How does a small helical protein hold on to a surface that is greasy in the middle and charged around the rim? That was the problem posed by this site on the Metanogen output domain-containing protein from Thermofilum sp. Its phenylalanines, leucines and alanines offered nonpolar surface to bury, while nearby arginines, lysines and glutamates needed water or a polar partner.

Here is the target: MGDCGAVEARERFLKAFIEALNSLKVLTVGLSKVAAEEASSKVIDELSLKASDEVIASLRELLHVFGVEAEVSVSSEELEVRVIAPCPFSLVACDRFCPLPHVAAVHLSSGKARWSPKREGQLFVKKGEKGCVFTLTKVPRELTSTEDNES

And here is the starting design, a 63-residue minibinder: SPYEEAINIMFDAMLSSFKKFLKENKGNKLVKKEAKEVLEKLEKEFGDEFPKELKEMKKELES

The two are predicted to dock like this:
């Protein structure tokens, strides 16, 4: 217990940094999404995480890596993640920006299907009873080139 | 520890994205003002634990 202070300080600083980013009025939801996706891709690469065809197991692996305890519900092409506090990222200000939905979506998108955090208004997370709640939605396969070349 | 490694990787990645955001917006006075205020608050809160990279970014925002 006495030598766990370094990890706790890192968690505290990360949470404070996320809260500080959420206080930036100039950081719009669109810009924060782009920045979060770029950061998430680097994180997944550096952790050498790979999603399998077992989507729920892949999601739980990511959550485990970050020490996130959560309940996962599956419905009609969606995964709802109800985080159980404490969470490394989301103690205070998950009302505009949290990296977790984005890193989860990037991780799952390395598999067979593409996934995206579900946006509700200007938010990708909301407050739940025990912590944050976010939803990942399956994005349809891109058919743009097929439609463009339907000749 | 594996957990500590993951937390550090996430922090470094977010820091890198924040640096890029500030670089892309260095002509924007509102971005510079808000970013400086945030960095000063974090520096006061964390003292010696405040990363050197963030201290350097704060100085660049002042010029």
């Amino acid at each position: 217990m006495g030598d766990c202070g370094a990890v706790e300080a890192r968690e505290r600083f990360l949470k404070a940094f996320i809260e500080a980013l959420n206080s930036l009025k100039v950081l719009t939801v669109g810009l924060s999404k782009v920045a979060a996706e770029e950061a998430s891709s680097k994180v997944i690469d550096e952790l050498s995480l790979k999603a399998s065809d077992e989507v729920i197991a892949s999601l739980r692996e990511l959550l485990h890596v970050f020490g996130v305890e959560a309940e996962v519900s599956v419905s009609s092409e969606e995964l709802e993640v109800r985080v159980i506090a404490p969470c490394p990222f989301s103690l205070v200000a998950c009302d505009r920006f949290c990296p977790l939905p984005h890193v989860a979506a990037v991780h799952l998108s390395s598999g067979k299907a593409r996934w995206s955090p579900k946006r509700e208004g200007q938010l990708f997370v909301k407050k739940g009873e025990k912590g944050c709640v976010f939803t990942l939605t399956k994005v349809p396969r891109e058919l743009t080139s097929t439609e463009d070349n339907e000749s | 520890s594996p957990y500590e490694e993951a937390i550090n990787i996430m922090f470094d990645a977010m820091l890198s994205s924040f640096k890029k955001f500030l670089k892309e917006n260095k002509g924007n006075k509102l971005v510079k003002k808000e970013a400086k205020e945030v960095l000063e608050k974090l520096e006061k809160e964390f003292g010696d634990e405040f990363p050197k990279e963030l201290k350097e970014m704060k100085k660049e925002l002042e010029s």

The binder lay against the site mainly through its first two helices. Every structure I describe was computed, and every effect on binding was predicted from those models rather than measured.

## Trial 1: N8H

We begin in the binder's first helix, where N8 hydrogen-bonded to target R10. The change N8H was predicted to weaken binding. Histidine only grazed the arginine, and binder Y3 lost contact with target P88. The ring probably could not reproduce the amide's hydrogen bond.

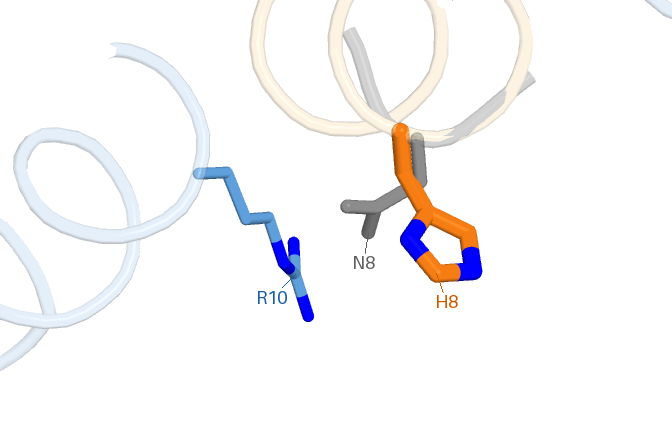
N8H beside target R10, with the old side chain in gray, the new one in orange and the target in blue. These views use one predicted model apiece and draw its polar contacts as dashes; the text counts only contacts that most of the models share.

## Trial 2: A6V

A6V enlarged a first-helix alanine that rested against target L47 and F66. The modelled interaction got weaker. Valine kept F66 and traded L47 for target V43 and F89, but binder Y3 and M10 both lost F66. Despite some gains elsewhere, the branched side chain may have displaced its neighbours.

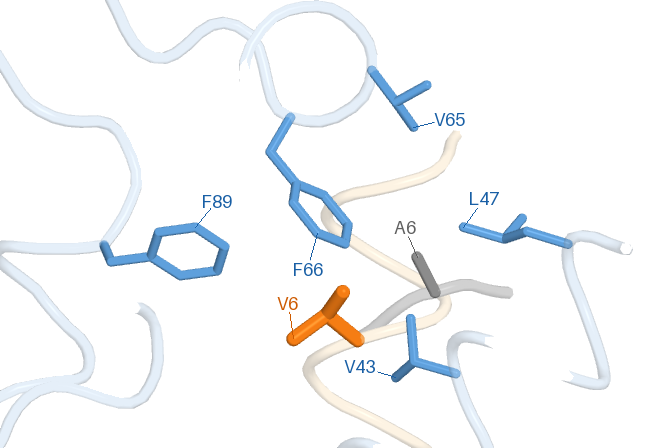
A6V among target V43, L47, V65, F66 and F89.

## Trial 3: M10F

Binder M10 reached from the first helix into a hydrophobic pocket of target L14, V43, F66, F89, P99 and V103. With M10F, the design ranked worse. The ring exchanged L14 for target A39, while binder M14 lost target I18 and F97. A flexible chain apparently suited this pocket better than a rigid ring.

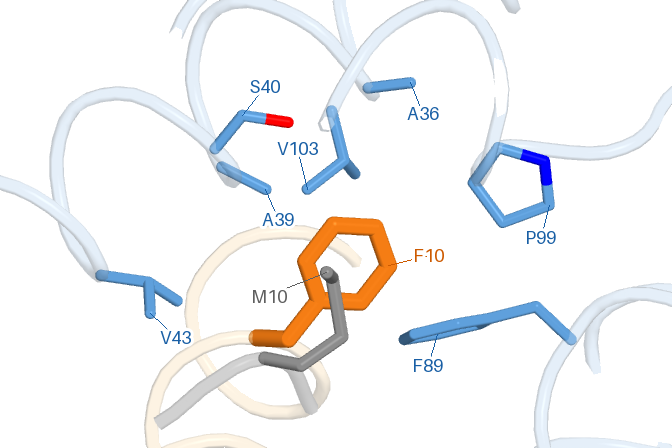
M10F with target residues including A39, V43, F89, P99 and V103.

## Trial 4: I9A

I9A trimmed a first-helix isoleucine that lay against target V43, E46 and L47. This was predicted to strengthen binding, and the design became the running best. Alanine still touched V43 and L47, though binder S17 lost its hydrogen bond to the backbone of target A35. Less bulk may have eased the fit, but the contacts alone did not explain the gain.

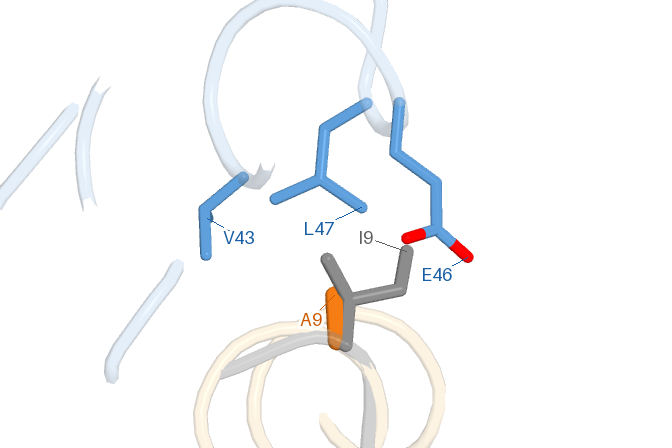
I9A next to target V43, E46 and L47.

## Trial 5: M10F

With I9A carried forward, M10F replaced a methionine touching target V43, F66, F89, P99 and V103. The result ranked worse than the running best. Phenylalanine picked up target L14 and let go of V103. The pocket stayed occupied by a nonpolar group, so shape was the likelier problem.

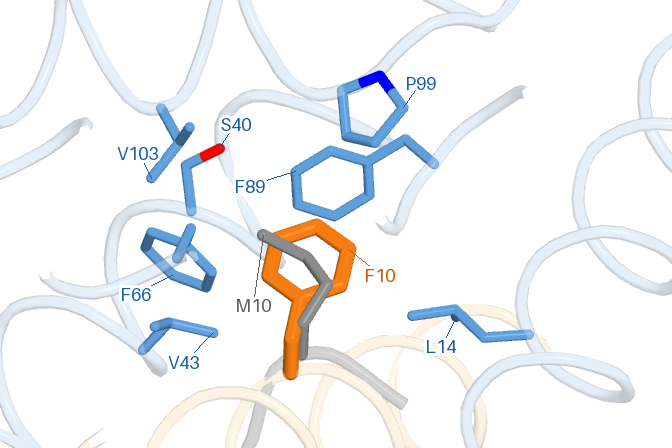
M10F with target residues including L14, V43, F66, F89 and V103.

## Trial 6: E5R

E5R reversed the charge of a first-helix residue that only brushed target L47. Predicted binding stayed about the same, and the change was not kept. Arginine leaned on L47 and hydrogen-bonded to the backbone of target E46, while binder S17 regained its bond to target A35. Such bonds may do little more than replace those made with water.

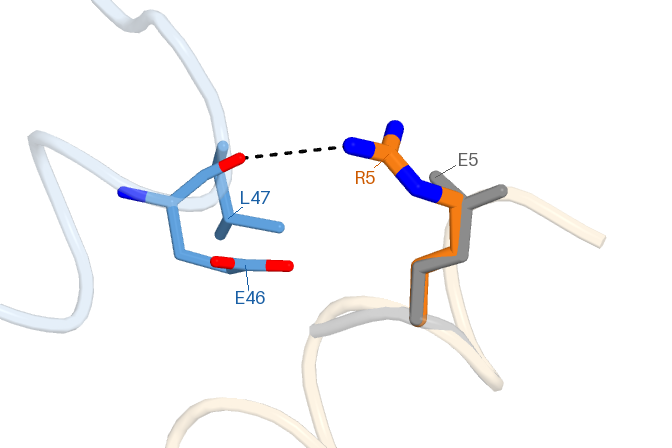
E5R alongside target E46 and L47.

## Trial 7: M14F

One turn beyond binder M10, M14 nestled among target F17, I18, F97 and P99. M14F made the modelled interaction much weaker. The ring kept F97 and P99 but met target A36 and A39 in place of F17 and I18, and binder L15 also lost F17. It seemingly could not follow methionine's path into the pocket.

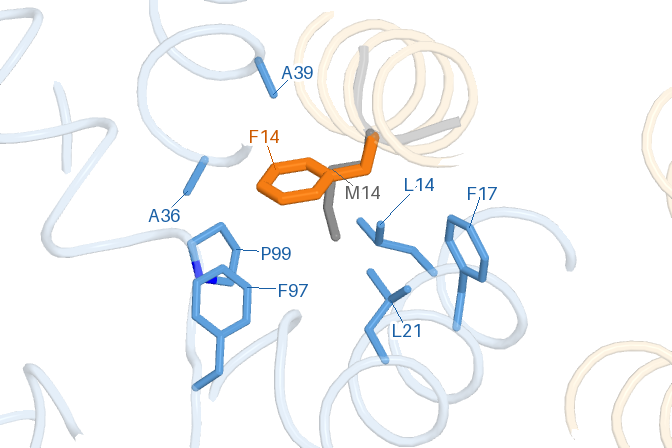
M14F with target residues including F17, A36, A39, F97 and P99.

## Trial 8: L42M

Now we cross to the binder's second helix, where L42 covered target A16, F17 and A20. L42M ranked worse. Methionine touched the same residues, so the contacts offered no explanation. Perhaps the more flexible chain cost more to hold still.

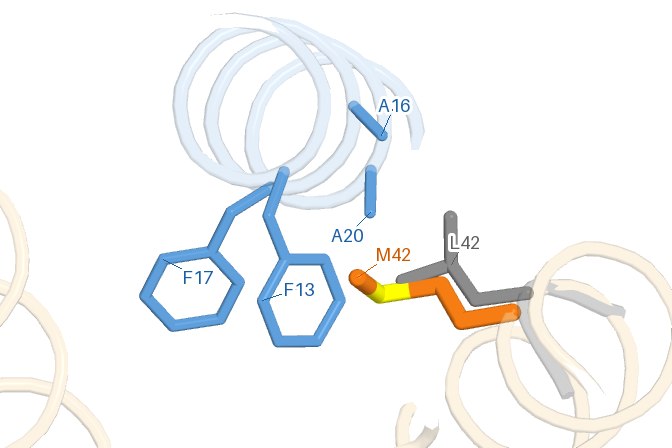
L42M against target F13, A16, F17 and A20.

## Trial 9: N8P

N8P replaced the first-helix asparagine, which in the running best made only glancing contact with target R10. The change was predicted to weaken binding. Proline settled against R10, and binder P2 and S17 gained contacts, but binder A9 lost target L47. Proline lacks the backbone hydrogen that a helix relies on, so local strain was a plausible cause.

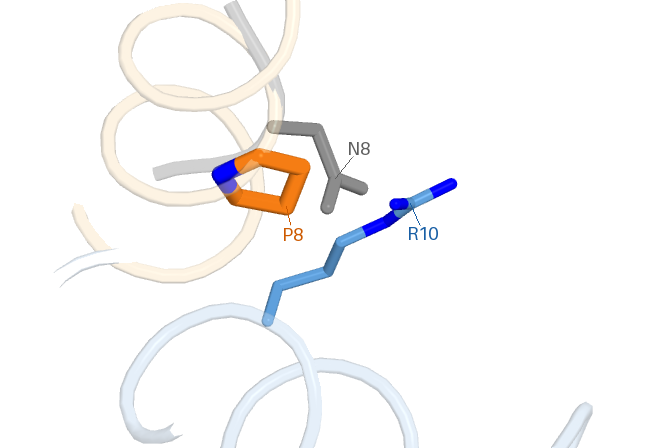
N8P near target R10.

## Trial 10: A13I

Binder A13, in the first helix, faced target A39. With A13I, the modelled interaction got weaker. Isoleucine found no additional partner, and although contacts appeared farther along the helix, binder Y3 lost target F66 and G67, and binder A6 lost target V65. The extra bulk may have levered the start of the helix away.

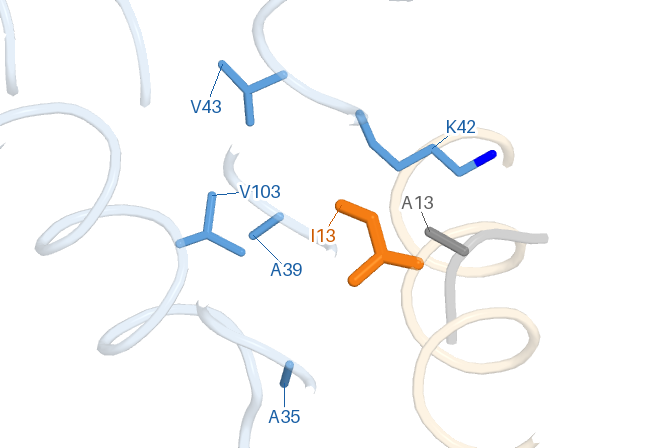
A13I among target A35, A39, K42, V43 and V103.

## Trial 11: L42Y

L42Y put an aromatic ring where the second-helix leucine met target A16, F17 and A20. It ranked worse than the running best. Tyrosine touched target F13 and A16, leaving F17 and A20, and the salt bridge from binder E49 to target R12 disappeared. Compact leucine probably matched this shallow patch better than either tyrosine or methionine.

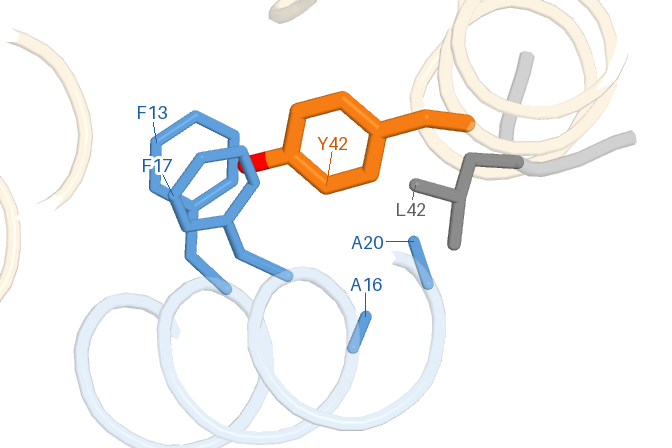
L42Y against target F13, A16, F17 and A20.

## Trial 12: V38L

A turn earlier in that helix, binder V38 touched target A20 and L24. V38L was predicted to strengthen binding, and it joined I9A in the running best. Leucine kept both partners and also reached target F17 and L21. It likely buried nonpolar surface beyond valine's reach, and its greater preference for helices may have helped.

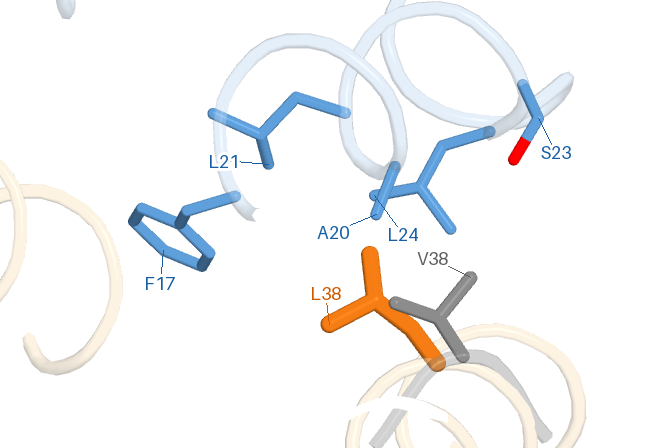
V38L with target F17, A20, L21, S23 and L24.

## Trial 13: M10W

M10W placed tryptophan where the first-helix methionine contacted target L14, V43, F66, F89, P99 and V103. The design ranked far worse. Tryptophan gained target A39 but lost F66 and F89, while binder Y3 and A6 lost contacts with target V65, F66 and G67 between them. Like phenylalanine, it appeared too bulky or rigid for this pocket.

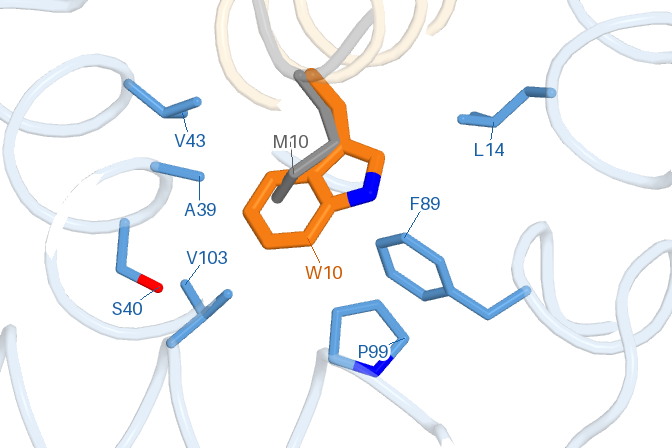
M10W with target residues including L14, A39, V43, F89 and P99.

## Trial 14: M14F

On the design carrying I9A and V38L, M14F replaced the methionine lying among target F17, I18, F97 and P99. Predicted binding weakened sharply. This time the ring kept F17 and added target L21 and A39, yet I18 was again lost. Touching more residues did not seem to make up for a poorer fit.

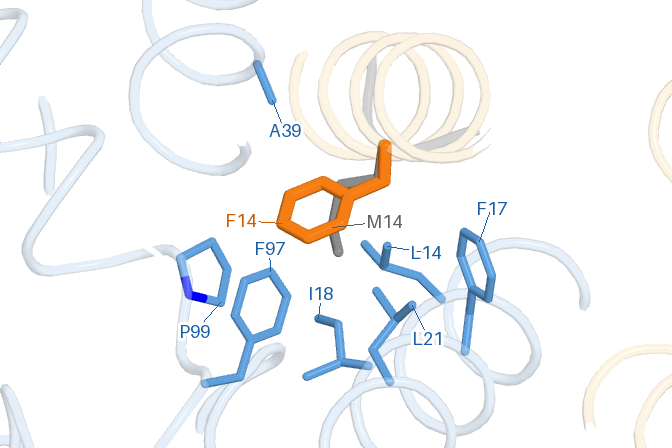
M14F with target residues including F17, I18, L21, A39 and F97.

## Trial 15: D12E

D12E lengthened an acidic first-helix side chain that just skimmed target R10. The ranking hardly moved, and aspartate stayed. Glutamate made the same marginal contact, which suggested that extra reach offered little here.

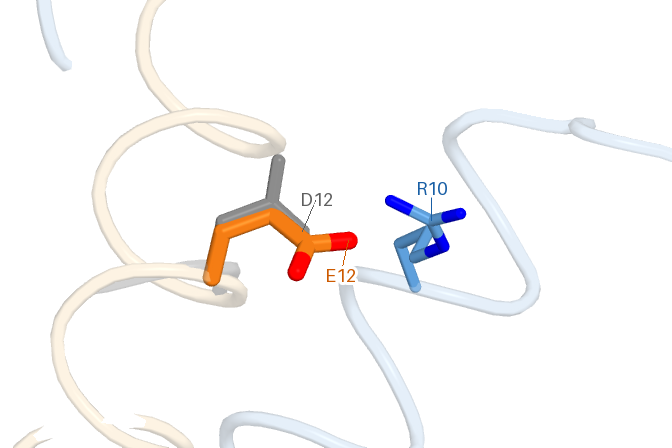
D12E near target R10.

## Trial 16: F11H

In the running best, F11 of the binder's first helix lay against target R10 and F13. With F11H, the modelled interaction got stronger, and the change was carried forward. Histidine kept only R10, and binder Y3 lost its packing against target E11, so the contacts did not account for the improvement. A smaller, more polar ring may have been more comfortable beside the arginine.

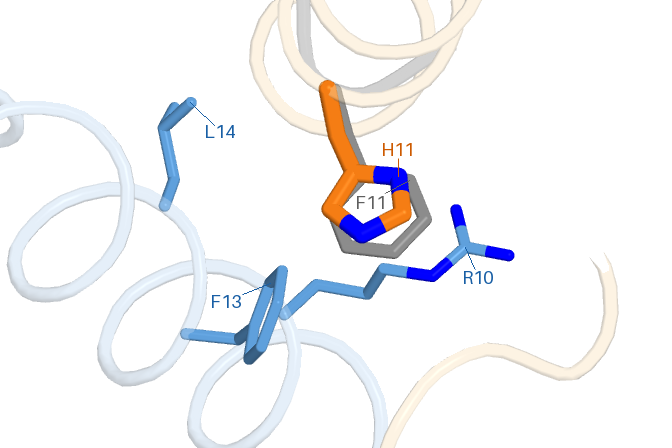
F11H beside target R10, F13 and L14.

## Trial 17: M14F

With binder H11 now one turn away, M14F replaced a methionine that still touched target F17, I18, F97 and P99. The design ranked worse. Phenylalanine swapped I18 for target A39, and binder I7 lost target V7 and P88. The ring missed I18 in every background tried, pointing to a mismatch with the pocket itself.

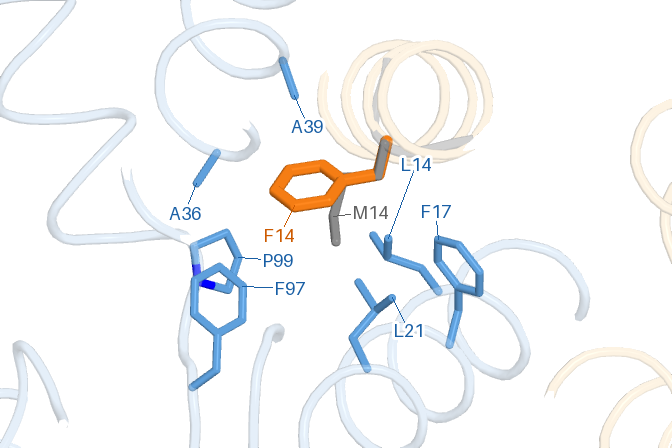
M14F with target residues including F17, L21, A39, F97 and P99.

## Trial 18: N25K

At the end of the binder's first helix, N25 had no consistent partner on the target. N25K left predicted binding essentially unchanged and was not kept. Lysine reached target L31, but a mobile side chain at the periphery probably added little.

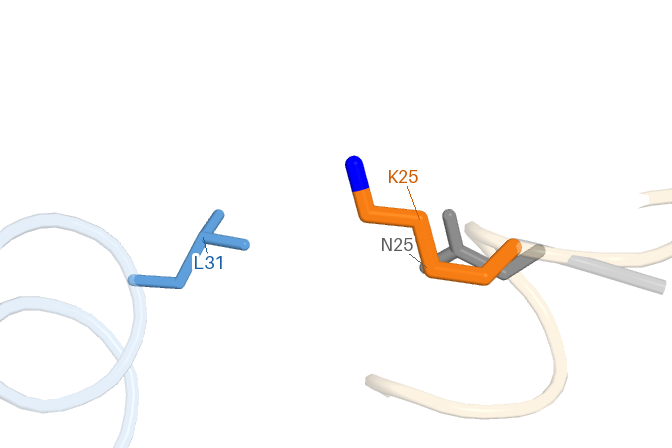
N25K next to target L31.

## What the predictions favored

The best design overall combined I9A, V38L and F11H. It ranked far better than the start, and its interface was predicted with confidence.

Here is its sequence: SPYEEAINAMHDAMLSSFKKFLKENKGNKLVKKEAKELLEKLEKEFGDEFPKELKEMKKELES

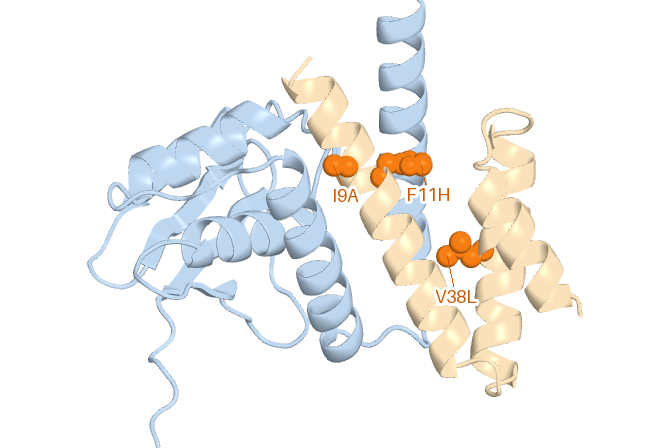
The final complex, with the target in pale blue, the binder in pale orange and the side chains that differ from the start as orange spheres.

So what did this target want from a binder? At the core, the predictions favored slender, flexible hydrophobic side chains: binder M10 against target V43, F66 and F89, and binder M14 against target F17, I18 and F97. Beside them, they favored alanine at binder positions 6, 9 and 13. On the second helix, leucine did best at 38 and 42, covering the target helix from F13 to L24. Near target R10, the preference was for polar residues, asparagine at binder position 8 and histidine at 11.

Around that core, binder Y3 hydrogen-bonded to target E11, binder E34 held the backbone of target K25 and V26, and binder K20 and E49 formed salt bridges with target E38 and R12, respectively. Those positions were never varied, so their contribution remained untested.

The predictions argued against aromatic rings at binder positions 10 and 14, branched bulk at 6, 9 and 13, histidine or proline at 8, and methionine or tyrosine at 42. Charged substitutions along the rim made little difference. Extra hydrophobic size was favored only at position 38, where it reached new surface without costing existing contacts.